# Mutating a minibinder along the edge of SecB

The surface this binder covers on Bifidobacterium SecB, a preprotein translocase subunit, is a long beta strand with acidic loops at either end. Beside the strand, a helix and a proline-rich tail form a largely hydrophobic patch.

Target sequence: MKRLTKLEQLSEHAEYLPEVYPVPGEDDNVQFQANVNLDVNGTDATNWPITVNVEFDVTVCVSRQQDGSDESGDNYERLLHIELVLRCDLDDATINSDTQQSEARTAIWPYCRERLTRIIRDFPVTVPELPYLI

Starting minibinder, 66 residues: QPDDDLPGRIRFQLNIVWFVLRSRDEAKIRAKIAEYAGQPVTLTLTREGDRYVLVVKRVTFTVERN

Here is the predicted structure of the unmutated complex.
Amino acid sequence: MKRLTKLEQLSEHAEYLPEVYPVPGEDDNVQFQANVNLDVNGTDATNWPITVNVEFDVTVCVSRQQDGSDESGDNYERLLHIELVLRCDLDDATINSDTQQSEARTAIWPYCRERLTRIIRDFPVTVPELPYLI
Amino acid sequence: QPDDDLPGRIRFQLNIVWFVLRSRDEAKIRAKIAEYAGQPVTLTLTREGDRYVLVVKRVTFTVERN
């Protein structure tokens, strides 16, 4: 199992668009979508640190009809965008096999999750708790 | 795609979709819950004043390799 031995945050960027936050009426459906992309760039064991690029986006759409069949609510607007760049030292930086990739994910994701969670809390956006394991 | 050739590159994608239905109509809430029977979603039902608040959440995870 890979272990994270060092973590450095290189950059952080966050944008929140408060005018996009929905003010729903009675019986409105508000749908949110959050996408997290983790690009883990590692090499064979001699190249470290591993670079992790994290992208997090929340989009929102409001639909309002008594039958819930109104397609006018299909448009998603960007509410919150976060970018992080991390550099990580693993005791084994190889990520060529499925097992090595899974081990890297397990080692790295908890720190990405924690940093995203902290940043999200700075904004008045309710995002469900990100999964502890992926 | 040019970066897909780099050794050891992996993209992990996590998608979380959730929606919030607020209604004082319990039958509407119950009908909405029934729509998700057997689906891999998380349902949370609470109250805010005289409204039921239903949250339905779906989490999808994918891995893209070079």

The binder's first strand pairs with target residues N29 to N41 through backbone hydrogen bonds, while its third strand reaches the neighboring helix and tail. All structures and binding changes here are computed predictions, not experimental observations. Each variant is made from, and compared with, the best design so far, called the working design.

## Q13->V and V20->F

Both positions lie on the binder's first strand, where Q13 hydrogen-bonds to target N37 and V20 pairs its backbone with target V30. Predicted affinity falls sharply, and the model finds no reliable bound arrangement. Losing a polar side chain or adding a bulky ring could each be responsible.

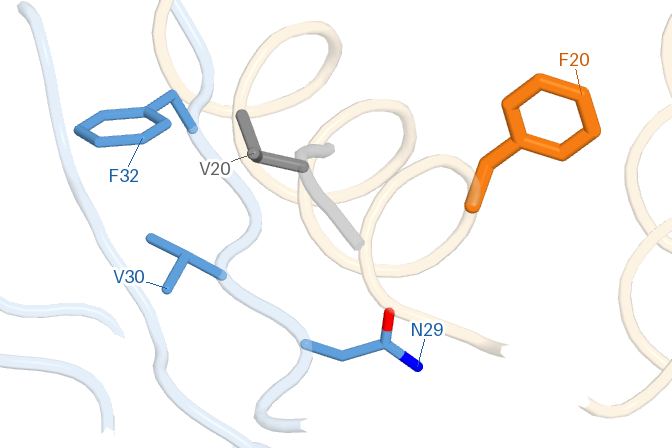
V20->F laid onto the earlier design's pose, with the old side chain gray, the new one orange, and target N29, V30 and F32 blue. Throughout, dashed lines are the polar contacts of just the one model drawn; only those that persist from model to model count as bonds in the text.

## L14->R and I16->S

Midway along that strand, binder L14 rests against target V36, W109 and P131, and binder I16 pairs with the backbone of target A34. The modelled interaction gets much weaker, leaving the binder's placement uncertain. Charged and polar replacements probably suit this greasy patch poorly, though their effects cannot be separated.

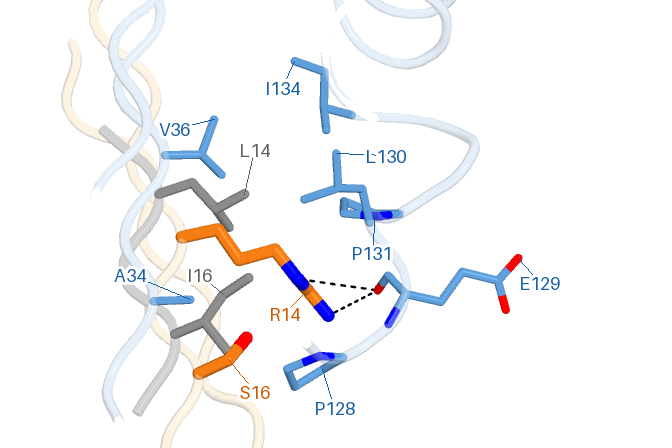
L14->R and I16->S near target A34, V36, P131 and I134.

## I16->Y and S23->N

This variant changes binder I16, opposite target A34, and binder S23, which hydrogen-bonds to target D27 at the strand's end. Predicted affinity drops steeply, and no convincing complex emerges. Tyrosine may be too large for the space beside the target's tail, but the asparagine could also contribute.

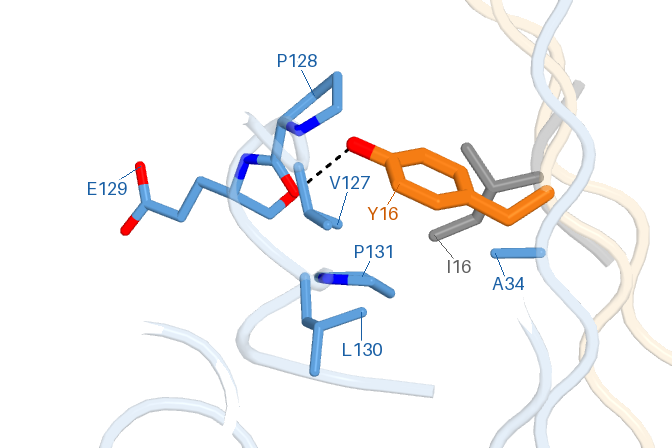
I16->Y beside target A34 and V127 through P131.

## V20->L

Binder V20, the backbone partner of target V30, now changes alone. The modelled interaction is far weaker, with no dependable structure to inspect. Valine's beta-branched shape favors strands, and both leucine and the earlier phenylalanine trade that shape for extra bulk, a plausible reason for the loss.

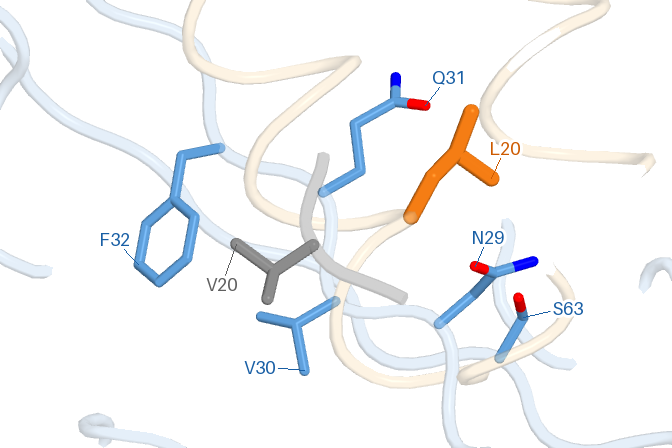
V20->L overlaid on the earlier design's pose, near target N29 through F32 and S63.

## Q13->V and W18->L

Binder Q13 bonds to target N37, while binder W18 spreads its rings across target F32, Q33, A34, V127 and P128. Predicted affinity falls a long way, and the binder cannot be placed with confidence. Leucine probably cannot bridge the target's strand and tail as tryptophan does, although Q13->V is never tested alone.

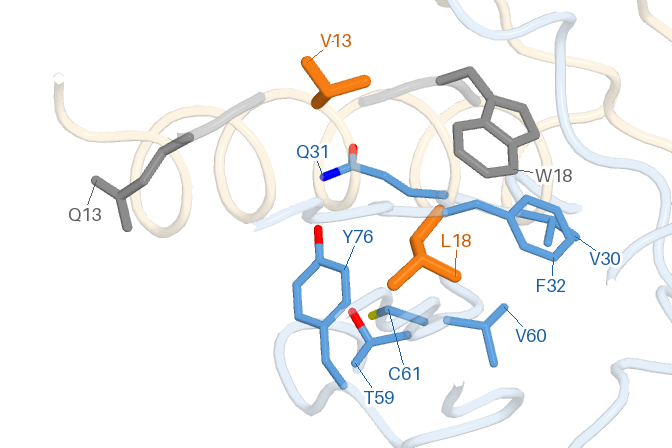
W18->L and Q13->V laid onto the earlier design's pose, with target V30 through F32, T59 through C61, and Y76.

## R9->S

Near the start of the first strand, binder R9 forms a salt bridge with target D39. Predicted affinity rises, and this variant becomes the working design. The serine sits against target N41. Since binder R11 also pairs with target D39, a second long, positive side chain there may have been unnecessary.

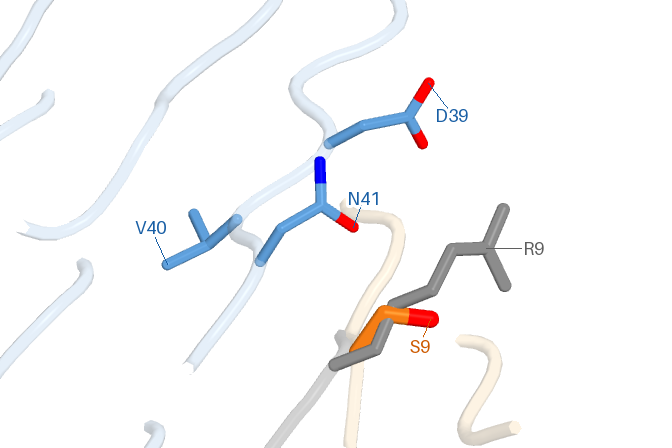
R9->S beside target D39, V40 and N41.

## R11->N and R65->T

Binder R11 lies across target N37 and forms a salt bridge with D39. On the binder's third strand, R65 pairs with target D98 and hydrogen-bonds to Q101. The modelled interaction gets weaker. The asparagine hydrogen-bonds to target N37 and D39, and the threonine touches target Q101, but neither offers a charge to the aspartates, which likely explains the decline.

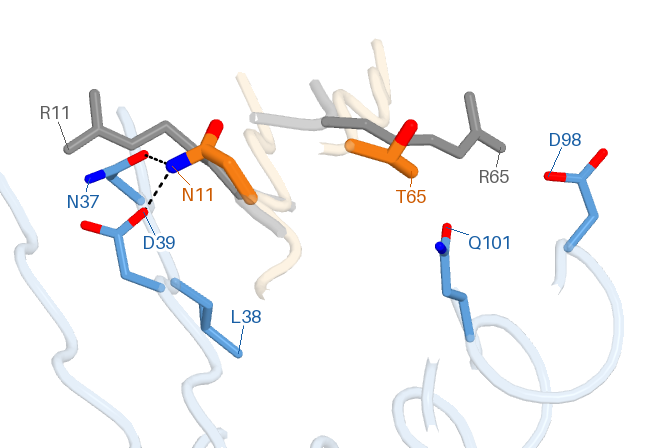
R11->N and R65->T with target N37, D39, D98 and Q101.

## G8->S and K57->L

Binder G8 opens the first strand, pairing with target G42, and K57 on the third strand leans on target P128. Predicted affinity rises substantially, and both mutations join R9->S in the working design.

The serine's backbone bonds to target T43 as well as G42, and binder P7 and I10 also reach T43. The leucine settles against target P131. Longer strand pairing and a hydrophobic partner for the tail may both help, but neither mutation can take the credit alone.

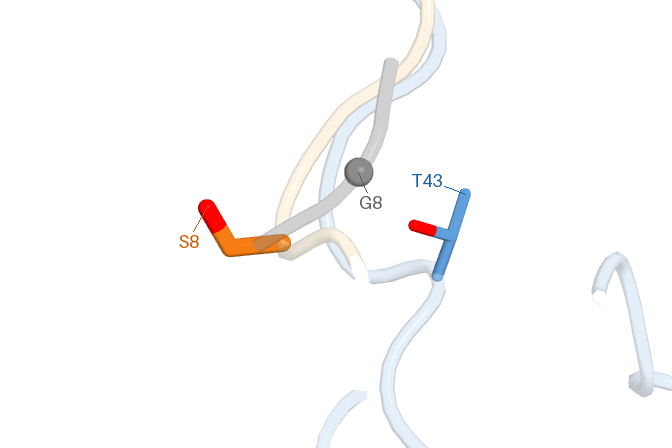
G8->S next to target T43.

## R11->N and K32->L

Binder R11 contacts target N37 and D39, while K32, in the binder's helix, only grazes target N29. The modelled interaction weakens greatly. The asparagine again replaces a salt bridge with hydrogen bonds, and the leucine finds no lasting partner. Both variants containing R11->N lose ground, suggesting that the charge matters, though neither isolates it.

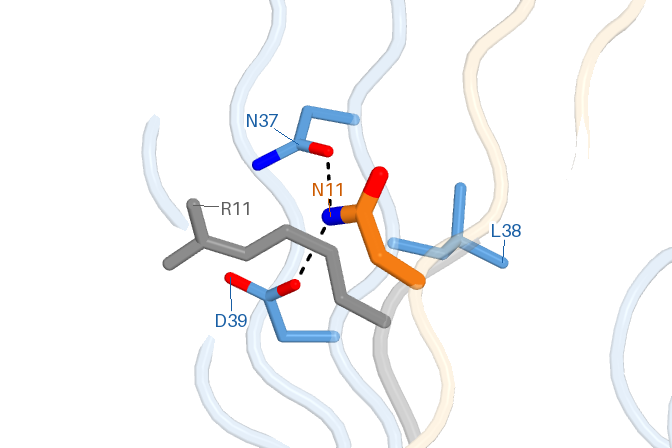
R11->N opposite target N37, L38 and D39.

## L6->V and P7->R

In the binder's opening loop, L6 brushes target N96 and the backbone of P7 hydrogen-bonds to target T43. Predicted affinity falls markedly. Neither replacement holds on to the target, and binder S9 and I10 lose touch with target N41 and I95, respectively. The altered loop may unsettle the start of the strand.

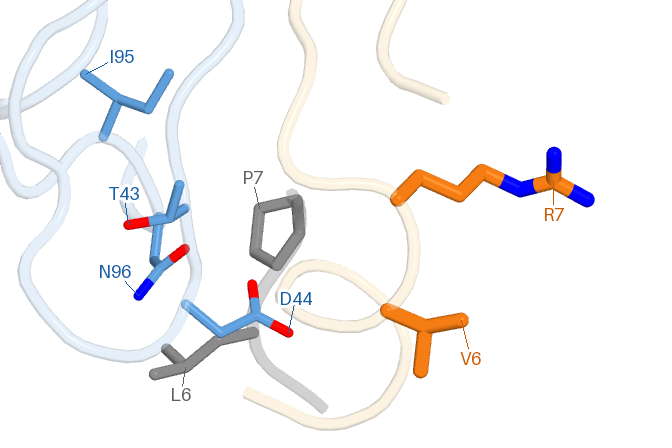
L6->V and P7->R near target T43, D44, I95 and N96.

## L6->A

Here only binder L6 changes, shortening a side chain that just reaches target N96. The modelled interaction gets weaker. Alanine keeps that faint contact, but binder I10 no longer rests on target T43. Leucine may help position the neighboring strand, which would also fit the result of the valine-containing variant.

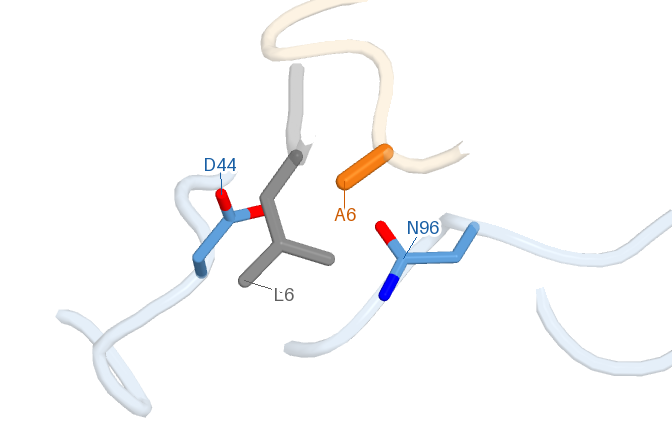
L6->A with target D44 and N96.

## F19->L

Binder F19, on the first strand, lies against target Q31. Predicted affinity takes a large fall. Leucine still reaches that glutamine, but the binder shifts, and its distant P7 and I10 lose their contacts with target T43. The aromatic ring may help hold the whole strand in position.

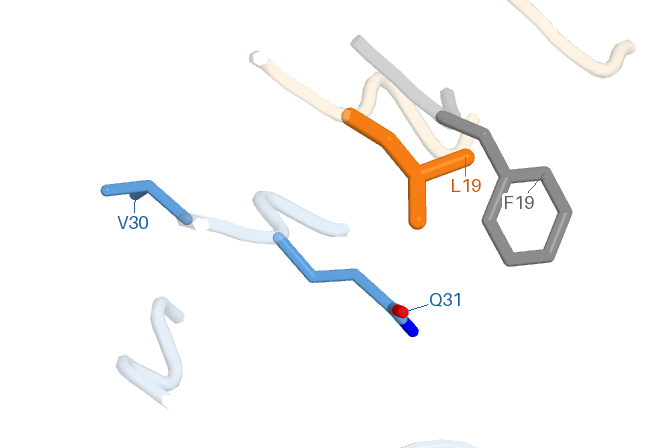
F19->L beside target V30 and Q31.

## R11->Y and L14->V

Binder R11 supplies the salt bridge to target D39, and binder L14 now nestles among target V36, L38, W109 and I134. The modelled interaction becomes much weaker. Tyrosine hydrogen-bonds to target N37 but carries no charge. Valine keeps the backbone pairing and touches target P131, yet no longer reaches L38 or W109. Either loss could matter.

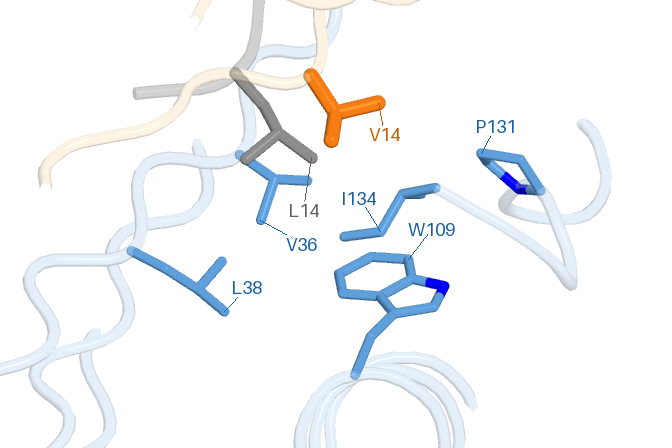
L14->V among target V36, L38, W109, P131 and I134.

## R51->S

R51, on the binder's third strand, makes only glancing contact with target E26. Predicted affinity drops sharply. Serine has no stable target contact, and binder I16 loses its hold on target A34 and P131. Longer-range attraction to the acidic loop may play a part, but the direct contacts do not explain so large a change.

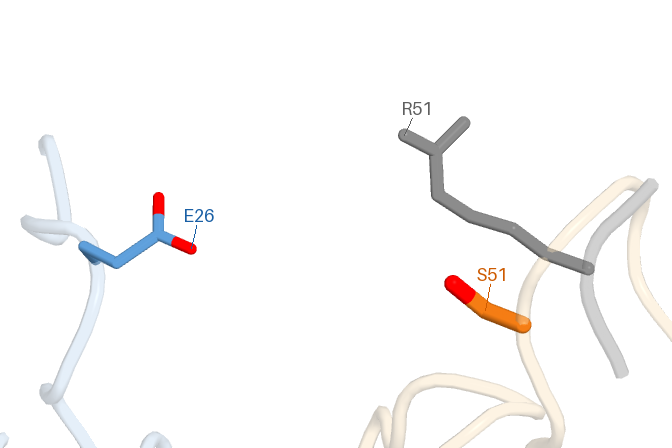
R51->S near target E26.

## F61->L

Further along the third strand, binder F61 rests on R105 of the target's helix. The result is a far weaker modelled interaction. Leucine scarcely reaches the arginine, and binder F12 loses contact with target Q101. A flat aromatic face can stack against arginine's charged group, which is probably what leucine fails to replace.

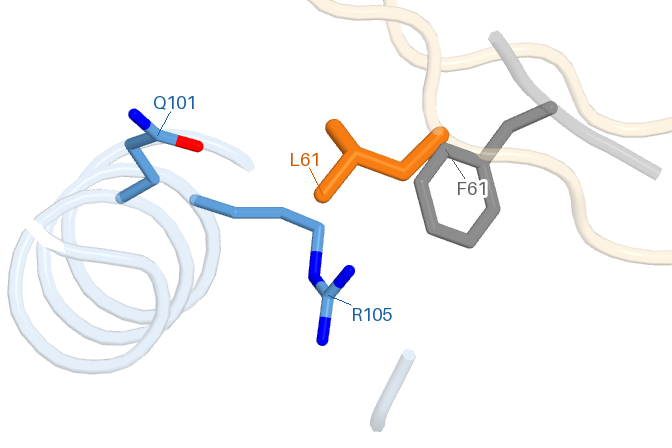
F61->L with target Q101 and R105, the old binder laid onto the new pose.

## L21->Y

Binder L21 touches target D27 near the end of the first strand. Predicted affinity is essentially unchanged, and the working design keeps leucine. Tyrosine lies against target N29 instead, while binder R22, S23 and R24 lose hydrogen bonds to the acidic loop. The new contact may offset them, or those bonds may contribute little.

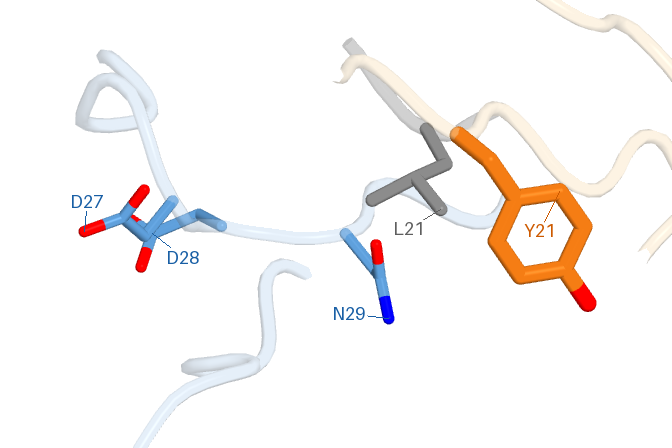
L21->Y alongside target D27, D28 and N29.

## L57->F

The leucine introduced earlier at binder position 57 sits against target P131. With phenylalanine there, predicted affinity falls heavily. The ring makes no persistent target contact, and binder W18 loses its packing against target E129. Hydrophobicity alone seems insufficient here, since the side chain must also fit beside the tail.

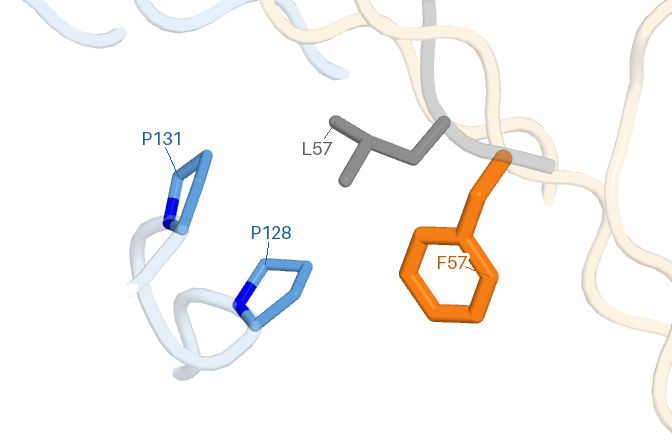
L57->F near target P128 and P131.

## W18->F and K28->N

Binder W18 spans target F32, A34 and V127 through L130, and hydrogen-bonds to the backbone of target E129. K28, in the binder's helix, forms a salt bridge with target D27. The modelled interaction weakens. Phenylalanine retains much of the packing but loses target A34, V127 and the bond to E129, while asparagine leaves D27. Both changes plausibly cost something.

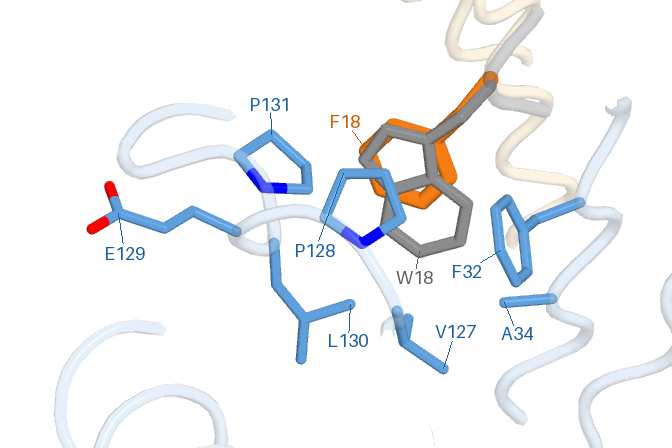
W18->F with target F32, A34 and V127 through P131.

## P7->G

Binder P7, just before the first strand, bonds through its backbone to target T43. Predicted affinity holds about level, so proline stays. Glycine makes no consistent target contact, and binder I10 also lets go of T43, suggesting that these particular contacts are dispensable.

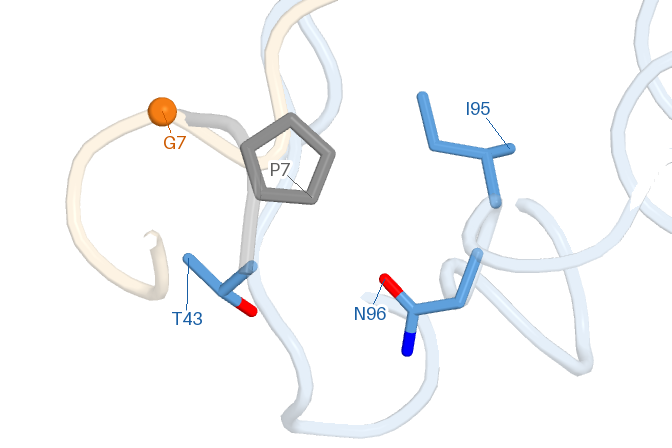
P7->G near target T43, I95 and N96.

## The final design and what SecB wants

The best design overall carries G8->S, R9->S and K57->L. Its predicted affinity is far higher than that of the starting design, and its interface is modelled with confidence.

Final sequence: QPDDDLPSSIRFQLNIVWFVLRSRDEAKIRAKIAEYAGQPVTLTLTREGDRYVLVVLRVTFTVERN

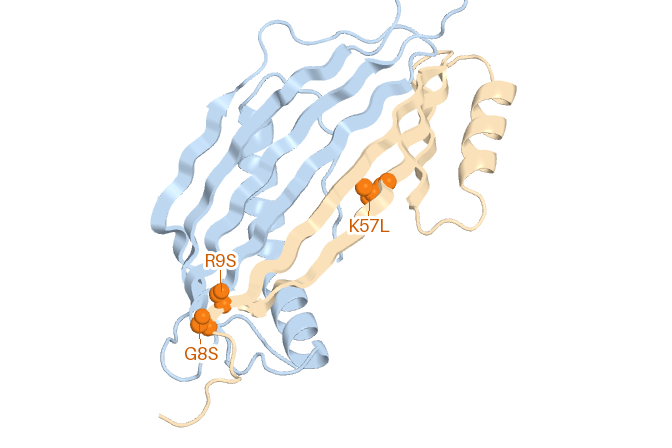
The whole final complex, with the target pale blue, the binder pale orange, and side chains that differ from the start as orange spheres.

The predictions favor a binder strand that pairs along the target from V30 to T43 and presents well-fitted hydrophobic side chains to the helix and tail. Binder I10, F12, L14, I16 and W18 form this core, with leucine at 14 reaching target L38 and W109, and tryptophan at 18 linking the target's strand and tail. Evidence for these residues comes from contacts and paired mutations. Single mutations more directly support aromatic rings at binder positions 19 and 61, a compact valine at 20, and leucine over phenylalanine at 57.

Around the core, the predictions favor serine at binder position 9, serine at 8 in combination with leucine at 57, and probably arginines at 11 and 65 facing target D39 and D98. Binder positions 7 and 21 tolerate glycine and tyrosine, respectively. The changes to avoid, according to the model, are polar substitutions in the core, extra bulk at binder positions 16, 20 and 57, and trimming binder L6 or R51 merely because they make so little contact with the target.